Nanobody mutants against chorismate mutase

Target, chorismate mutase: MIAIRGAITVNVDSKEAILEGTELMLRTIIEENNLNDDEIISIVFSATKDLTQIYPAVAARNLGITCASLLCVQEMYVAESLAKCLRILMHVEKNLLQKDIKHVYLRDAKILRPDLTKKG

Starting nanobody, numbered sequentially along the chain: QVQLVESGGGSVQAGGSLRLSCVASGDTYRIRVMGWFRQAPGKEREGVAALNRGDGSTYYADSVKGRFTVSLDNAKNTVYLQMNSLKPEDTALYYCAATPIRFSDSLDPEKYQYWGQGTQVTVSA

Co-folded model of the target and the binder:
């Protein structure tokens, strides 16, 4: 079992922006790691408290993610932290090494990288 | 929203060839897998061929292996089905379909989210 992280920001607290951002993040993770629907075991979504209009997990269902268990939580508040941020933790059953997985940090969430090189 | 439009269907004698085309438009970035399906009268829709846009992998039903070839032109967002050595059993309404996520059985129609209107292929004895 391996774990994949993702993060993205959205520009406005709206259903459309939250769904669009979450879908982009999920699709990028799936493509970068060559995942099948039945390999995704669980996805935990977090949203900062300034994102309130819809559960990000709806984007996963819209993408056709049918096997995974989904949970949405509110991101722990930290003063001056990145606003309007969506994150995920995805657990995957695939024959990959944890060191070979590709985490995804998009838009302003690129500042959250554990810092290494070429992530999108 | 993704729209799929098939073309290239028609009538041909057994042993002949046809090339089907499917043009995708709209939010084509949402498409990871494209597939061809067919439905003969009174039968269930079945998978024919599929192509993963990411790695170029292709999948074929046993009944068409060696005769049909699926291919992709990314620049035109178009998938093709080259059908050679056609048999009367290939007569059906052929559908193009697409889905944003790959799954274990790429020929399972229940896993596809976007569908075209279909193009008729008729193969006479």
């Amino acid at each position: 079992m391996i774990a994949i992280r993702g993060a993205i920001t959205v520009n406005v607290d709206s259903k459309e922006a939250i769904l669009e951002g979450t879908e982009l993040m999920l699709r990028t993770i799936i493509e970068e790691n060559n995942l099948n629907d039945d390999e995704i075991i669980s996805i935990v979504f977090s949203a900062t408290k300034d994102l309130t209009q819809i559960y990000p997990a709806v984007a996963a269902r819209n993408l056709g993610i049918t096997c995974a268990s989904l949970l949405c939580v509110q991101e722990m508040y930290v003063a001056e932290s990145l606003a309007k941020c969506l994150r995920i933790l995805m657990h995957v059953e695939k024959n990959l090494l944890q060191k070979d997985i590709k985490h995804v940090y998009l838009r302003d969430a690129k500042i959250l990288r554990p810092d290494l090189t070429k992530k999108g | 929203q993704v729209q799929l439009v098939e073309s290239g269907g028609g009538s041909v004698q057994a042993g002949g060839s046809l090339r089907l085309s499917c043009v995708a438009s709209g939010d084509t970035y949402r498409i990871r897998v494209m597939g061809w399906f067919r439905q003969a009268p009174g039968k269930e829709r079945e998978g024919v061929a599929a192509l993963n846009r990411g790695d170029g992998s292709t999948y074929y039903a046993d009944s068409v292996k060696g005769r049909f070839t699926v291919s992709l032109d990314n620049a035109k967002n178009t998938v093709y089905l080259q059908m050679n050595s056609l048999k009367p059993e290939d007569t059906a309404l052929y559908y193009c379909a697409a889905t944003p996520i790959r799954f274990s059985d790429s020929l399972d129609p229940e896993k596809y989210q976007y569908w075209g209107q279909g193009t008729q292929v008729t193969v006479s004895a």

No binding measurements went into this work; every structure and effect is a prediction.

The first mutant carried T99V and Q113L in the binder's CDR3, and predicted binding went up. The starting nanobody had no reliable placement on the target, so there were no old contacts to compare. In the mutant, L113 rested against target G64, and V99 grazed target L63 and G64, where a helix gives way to a loop. Nonpolar side chains may have suited this patch better than polar ones, though neither mutation was isolated. The mutant became the baseline.

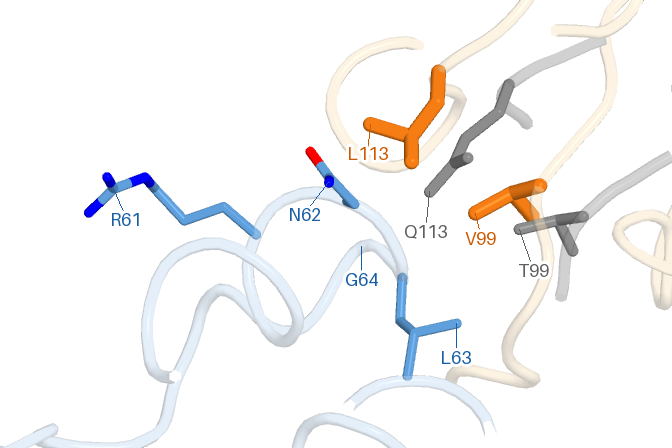
Binder Q113L and T99V, with old side chains in gray, new ones in orange, and target R61, N62, L63 and G64 in blue. Throughout, dashed lines are the polar contacts of just the one model drawn; the description keeps to bonds found in a majority of the models.

The model said that I101E, S104R and L113M, all in CDR3, greatly weakened the interface. In the baseline, binder I101 lay against target I30, D37 and G64, S104 hydrogen-bonded to target D38, and L113 met target G64. The mutant could not be placed reliably. A glutamate between a hydrophobic residue and an aspartate was a plausible cause, but the other mutations may have contributed. The baseline was kept.

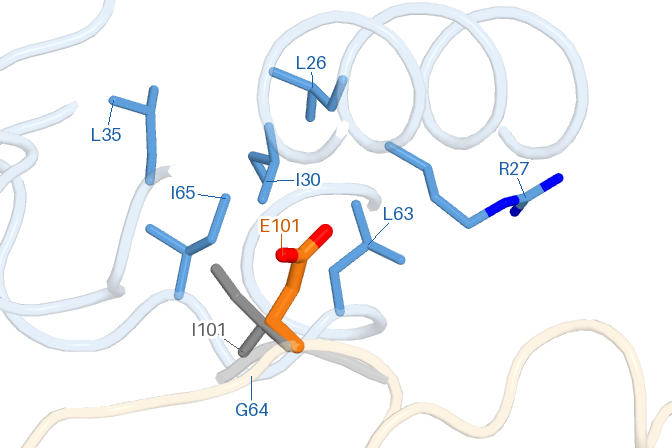
Binder I101E laid onto the baseline pose, among target residues including I30, L35, L63 and G64.

Y29Q in CDR1 left predicted binding about flat against the baseline. The tyrosine had leaned on target R27, whereas the glutamine made no lasting contact. That interaction therefore seemed to contribute little, and the baseline retained Y29.

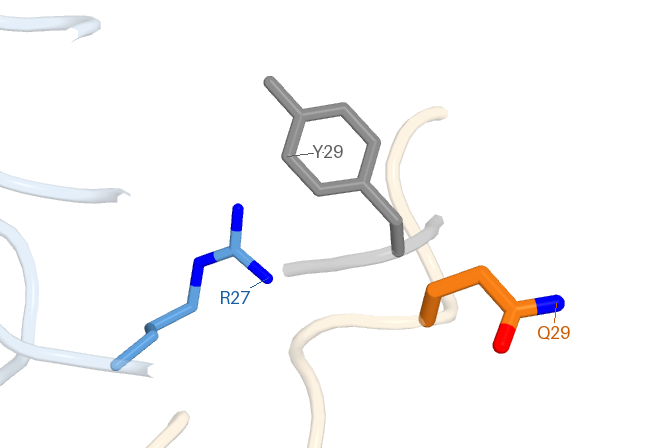
Binder Y29Q beside target R27.

Modeling suggested that, with R30K in CDR1 and L113G in CDR3, the binder lost much of its affinity. Binder R30 had formed a salt bridge with target E23 and L113 had covered target G64, but the mutant had no dependable pose. Lysine preserves the positive charge, while glycine removes the side chain and loosens the backbone, so L113G looked the likelier cause. Neither mutation was kept.

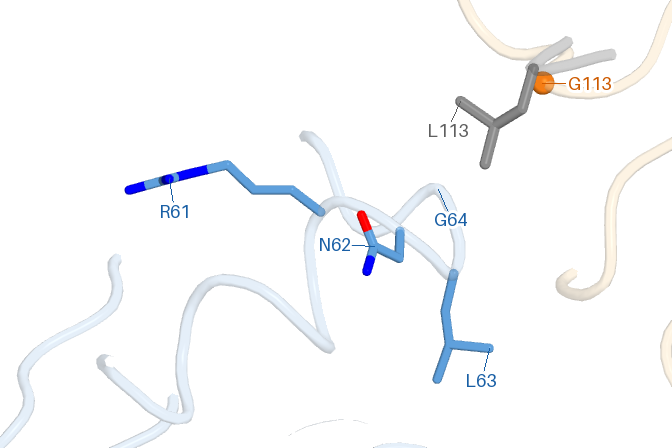
Binder L113G near target R61, N62, L63 and G64.

Following R30K and the CDR3 mutation P100I, the modeled complex was less stable. The salt bridge to target E23 disappeared, and binder K30 lay against target R27, bringing positive charges together. Binder I100 kept the proline's contact with target L63 and also reached R27, while binder I101 traded target G64 for L63 and I65. The poorer charge pairing may have outweighed the added packing, and the mutant was dropped. That it still had a defined pose with K30 strengthened the suspicion of L113G in the previous mutant.

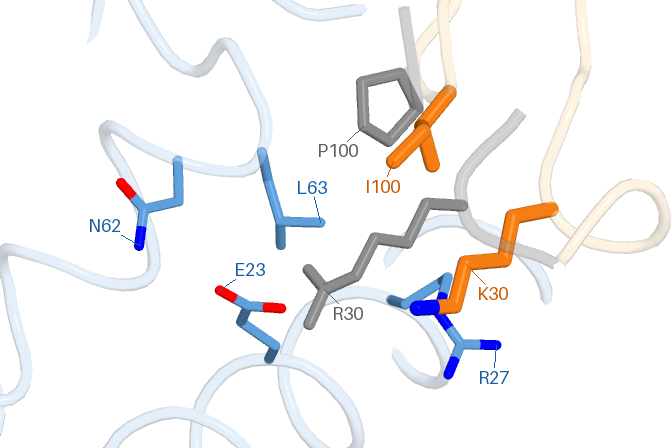
Binder P100I and R30K with target E23, R27, N62 and L63.

As a result of R102W, L113F and Y114T in CDR3, predicted affinity decreased sharply. Binder R102 had lain along target N34, hydrogen-bonding to that loop residue and to N36, with a backbone-to-backbone bond to target D37. Binder L113 had touched target G64, and Y114 had brushed target N62. No trustworthy pose remained. Bulky rings may have fitted poorly, but the three effects could not be separated. The baseline stood.

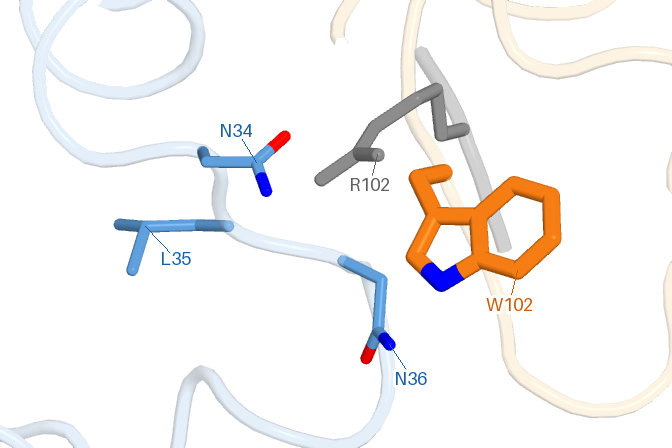
Binder R102W beside target N34, L35 and N36.

With R102F and L113I, predicted binding went far down, and the mutant was discarded. It lacked a reliable pose, so its contacts could not be read. Phenylalanine cannot reproduce arginine's side-chain hydrogen bonds to target N34 and N36, and isoleucine, which branches closer to the backbone than leucine, may have sat differently on target G64. Either could have mattered.

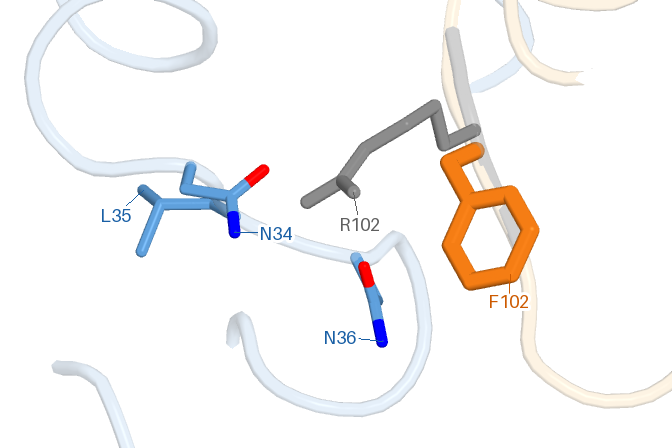
Binder R102F beside target N34, L35 and N36.

According to the model, R102G alone left the interface about as strong as before. Glycine gave up the contacts with target N34 and N36 but preserved the backbone hydrogen bond to target D37. The arginine side chain thus appeared dispensable, suggesting that the two preceding losses came from aromatic bulk at binder position 102, from replacing L113, or from both. R102 stayed in the baseline.

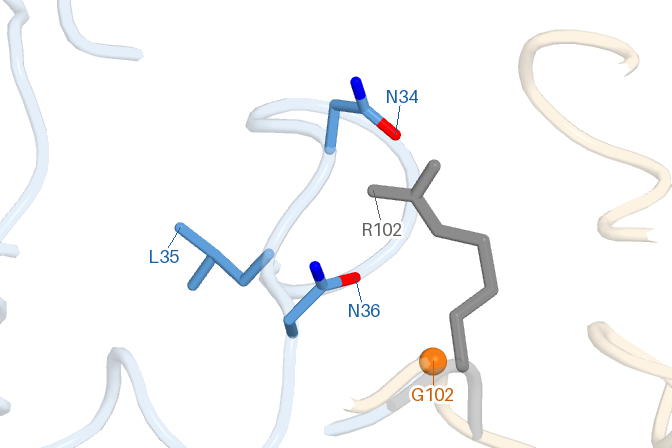
Binder R102G beside target N34, L35 and N36.

Y29R, V99D and S104D on the binder put computed binding far below the baseline. Previously Y29 had contacted target R27, V99 had skimmed target L63 and G64, and S104 had hydrogen-bonded to target D38. The mutant found no convincing placement. Each mutation carried a possible penalty: a positive charge near target R27, a carboxylate by a nonpolar patch, and an acid next to target D38. None was carried forward.

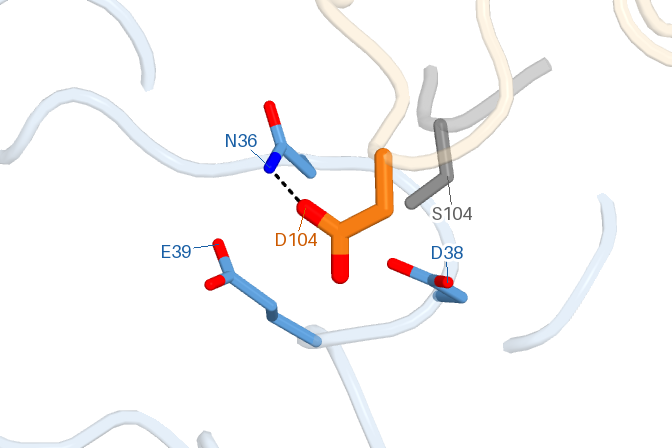
Binder S104D near target N36, D38 and E39.

Modeling suggested that, upon P100W in CDR3, the binder gained affinity. Proline had reached only target L63, whereas tryptophan spread across target R27, I30, E31 and L63, all helical residues. Its broad ring probably suited this surface of hydrophobic side chains and the aliphatic stems of charged ones. Next door, binder I101 gained a backbone hydrogen bond to target L63 and contact with I65, perhaps because the proline no longer constrained the loop. Packing was lost between binder I101 and target I30, and between binder R102 and target N34. This mutant became the baseline.

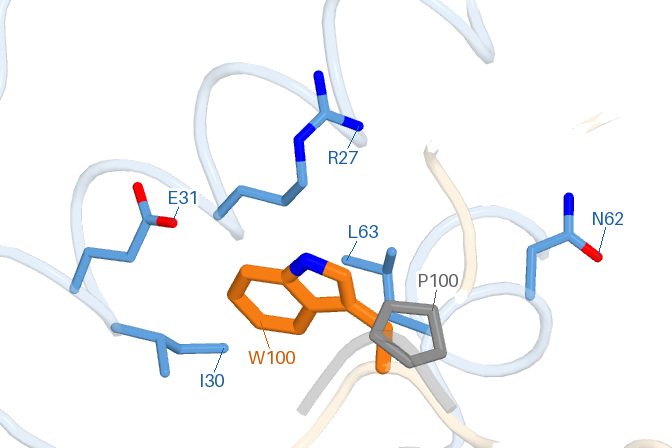
Binder P100W with target R27, I30, E31, N62 and L63.

Following Y29F, the complex was predicted to be about equally stable. In the new baseline, binder Y29 only grazed target E23 and R27, and phenylalanine settled more closely against R27. As with Y29Q, changing this contact seemed to matter little, and the mutation was not adopted.

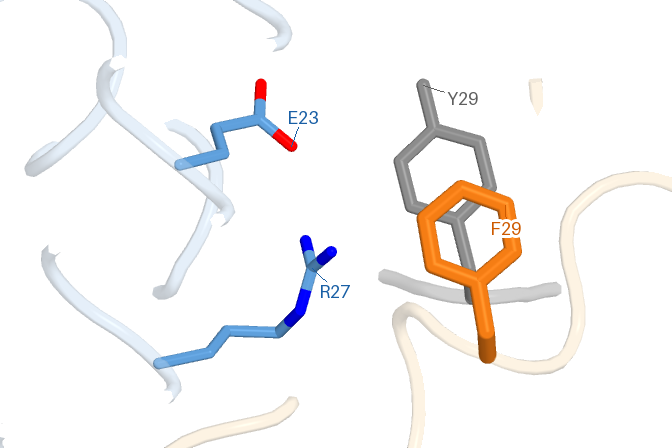
Binder Y29F near target E23 and R27.

When Y29F was combined with R32P and R102L, computed affinity decreased steeply. Binder R32, in CDR1, had formed a salt bridge with target E31, and R102 had hydrogen-bonded to target N34, N36 and D37. The mutant's position on the target was uncertain. Since Y29F alone had been neutral, suspicion fell on proline, which removes the charge and restricts the backbone, and on leucine beside a polar loop. The baseline was unchanged.

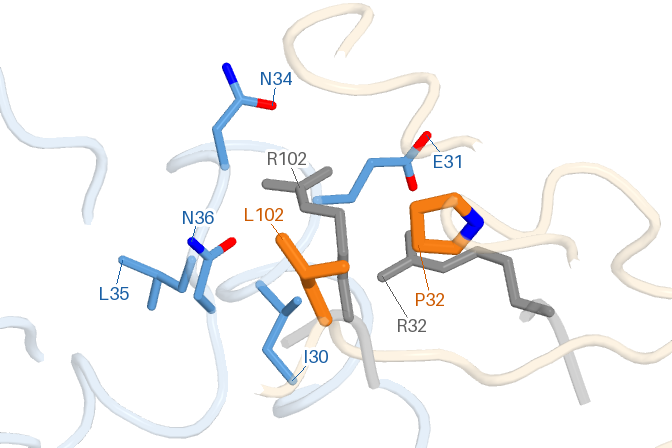
Binder R102L and R32P with target I30, E31, N34, L35 and N36.

With R30F alone, predicted binding dropped a long way. Binder R30 had paired with target E23 and rested against target N62, and with phenylalanine there the model could not settle on a pose. This single mutation showed that the position mattered, probably because an uncharged ring cannot replace the salt bridge. R30 was retained.

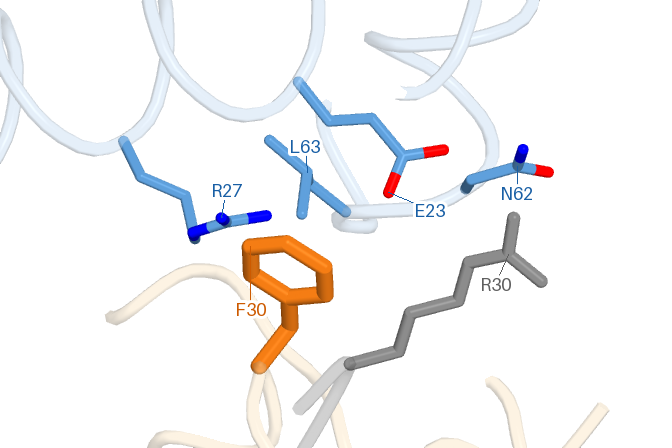
Binder R30F laid onto the baseline pose, with target E23, R27, N62 and L63.

The model indicated that W100F and F103H in CDR3 weakened the interface. The smaller ring at binder position 100 held on to target L63 but no longer reached R27, I30 or E31. Binder H103 pressed against target D37 and hydrogen-bonded to it, where F103 had only skimmed target N36, D37 and D38. Also lost were binder I101's backbone bond to target L63, binder K111's salt bridge to target D37 and binder L113's contact with target N62. The histidine's bond apparently did not compensate, and the mutant was set aside.

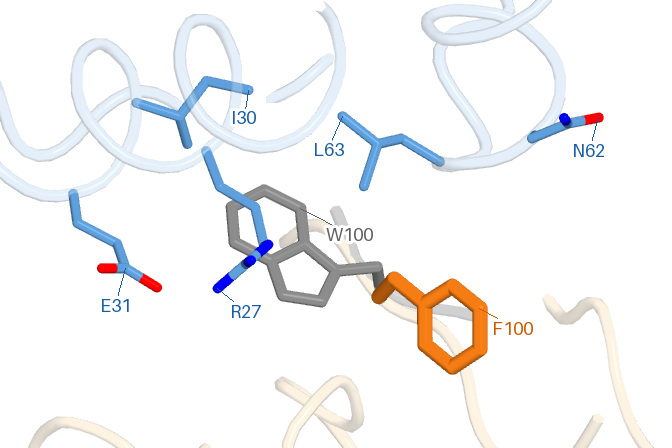
Binder W100F with target R27, I30, E31, N62 and L63.

R102Y, F103V and Y114P sent expected binding far down against the baseline. Binder R102 had bonded to target N34, N36 and D37, F103 had made glancing contact nearby, and Y114 had hydrogen-bonded to the backbone of target N62. No credible pose emerged. Another ring at position 102 or a proline at the end of CDR3 could have explained the loss, though neither was isolated. The baseline remained.

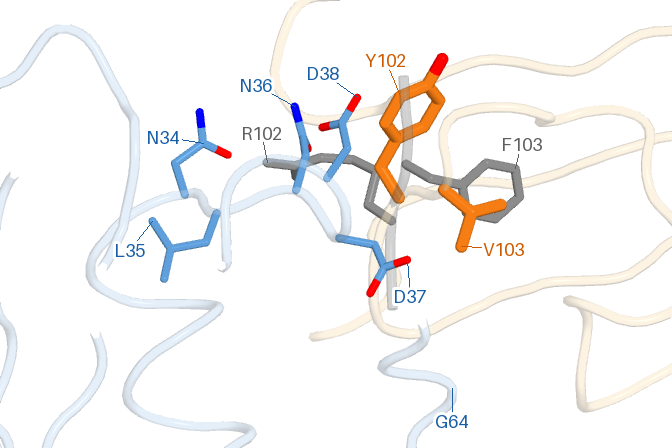
Binder R102Y and F103V with target N34, N36, D37, D38 and their neighbors.

Modeling suggested that, upon R30E and L113G, the binder lost a great deal of affinity. R30 had engaged target E23 and N62, and L113 had also rested on N62, while the mutant could not be positioned with confidence. Glutamate would be expected to repel target E23, and glycine leaves no side chain for packing. Both mutations were rejected.

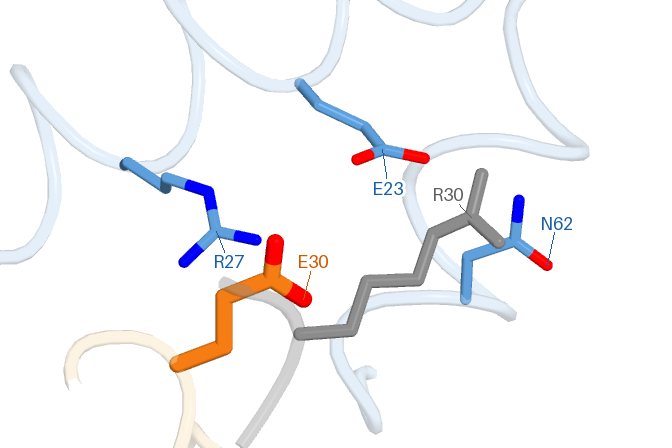
Binder R30E near target E23, R27 and N62.

Following T28V and Y29R in CDR1, the predicted complex was more stable. Binder position 28 had no persistent target contact before or after. Where Y29 had brushed target E23 and R27, the new arginine sat near the like-charged R27. Binder D27 also came close to the like-charged target E23, and binder I101 regained contact with target I30. That packing may have helped, but the contacts at the mutated positions did not explain the gain. The pair entered the baseline, and its success made V99D or S104D the likelier source of the earlier loss involving Y29R.

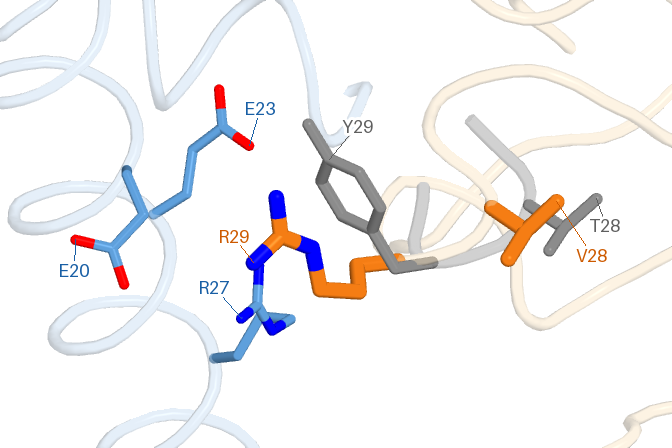
Binder Y29R and T28V with target E20, E23 and R27.

As a result of V33L in CDR1 with S104Q and D105N in CDR3, predicted affinity increased. Binder positions 33 and 105 made no sustained target contact in either form. Q104 only grazed target D38, to which serine had hydrogen-bonded, and binder I101 lost packing against target L63. The contacts did not account for the improvement. Removing a negative charge from a loop facing target D37 and D38, or altering the loop's shape, remained untested possibilities. All three mutations were kept.

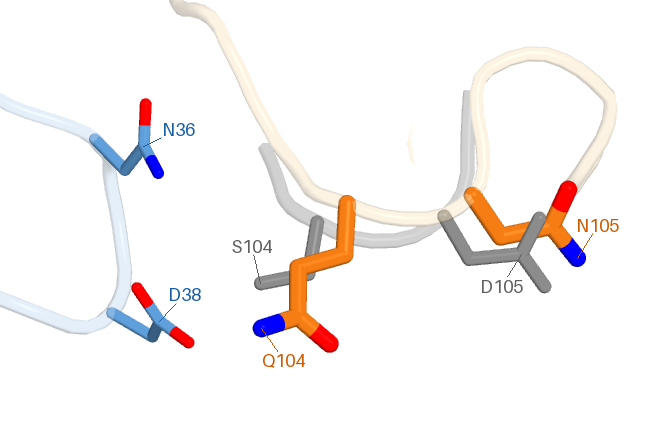
Binder S104Q and D105N near target N36 and D38.

That mutant was the best design overall, with a confidently modeled interface and far better predicted binding than the starting nanobody. It carried T28V, Y29R, V33L, T99V, P100W, S104Q, D105N and Q113L.

Final nanobody: QVQLVESGGGSVQAGGSLRLSCVASGDVRRIRLMGWFRQAPGKEREGVAALNRGDGSTYYADSVKGRFTVSLDNAKNTVYLQMNSLKPEDTALYYCAAVWIRFQNSLDPEKYLYWGQGTQVTVSA

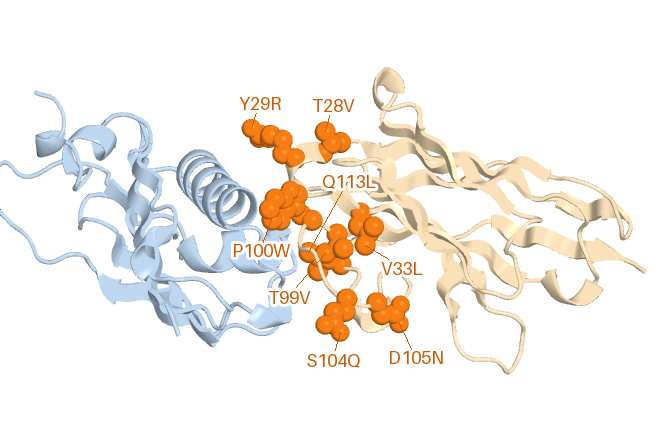
The whole final complex, with the target in pale blue, the binder in pale orange and side chains that differ from the start as orange spheres.

Against this target, the predictions favored a hydrophobic center in CDR3. Tryptophan at binder position 100 spanned target R27, I30, E31 and L63, and was the only gain traced to a single mutation. Beside it, binder I101 lay against target I30, D37, G64 and I65, while the backbones of binder residues 101 and 102 bonded to target L63 and D37, respectively. At position 102, arginine and glycine served about equally. The favored design also kept binder V99, along with L113 and Y114 at target N62, although these positions were only ever changed in combination with others.

In CDR1, the predictions favored arginine at binder position 30 opposite target E23 and, on less direct evidence, at position 32 opposite target E31. Binder position 29 was permissive, accepting aromatic, polar and positively charged side chains.

The predictions argued most clearly against replacing binder R30 or shrinking W100. On the evidence of combined mutants only, they also argued against acidic residues at binder positions 99, 101 and 104, aromatic residues or leucine at 102, proline at 32 or 114, and substitutes for L113.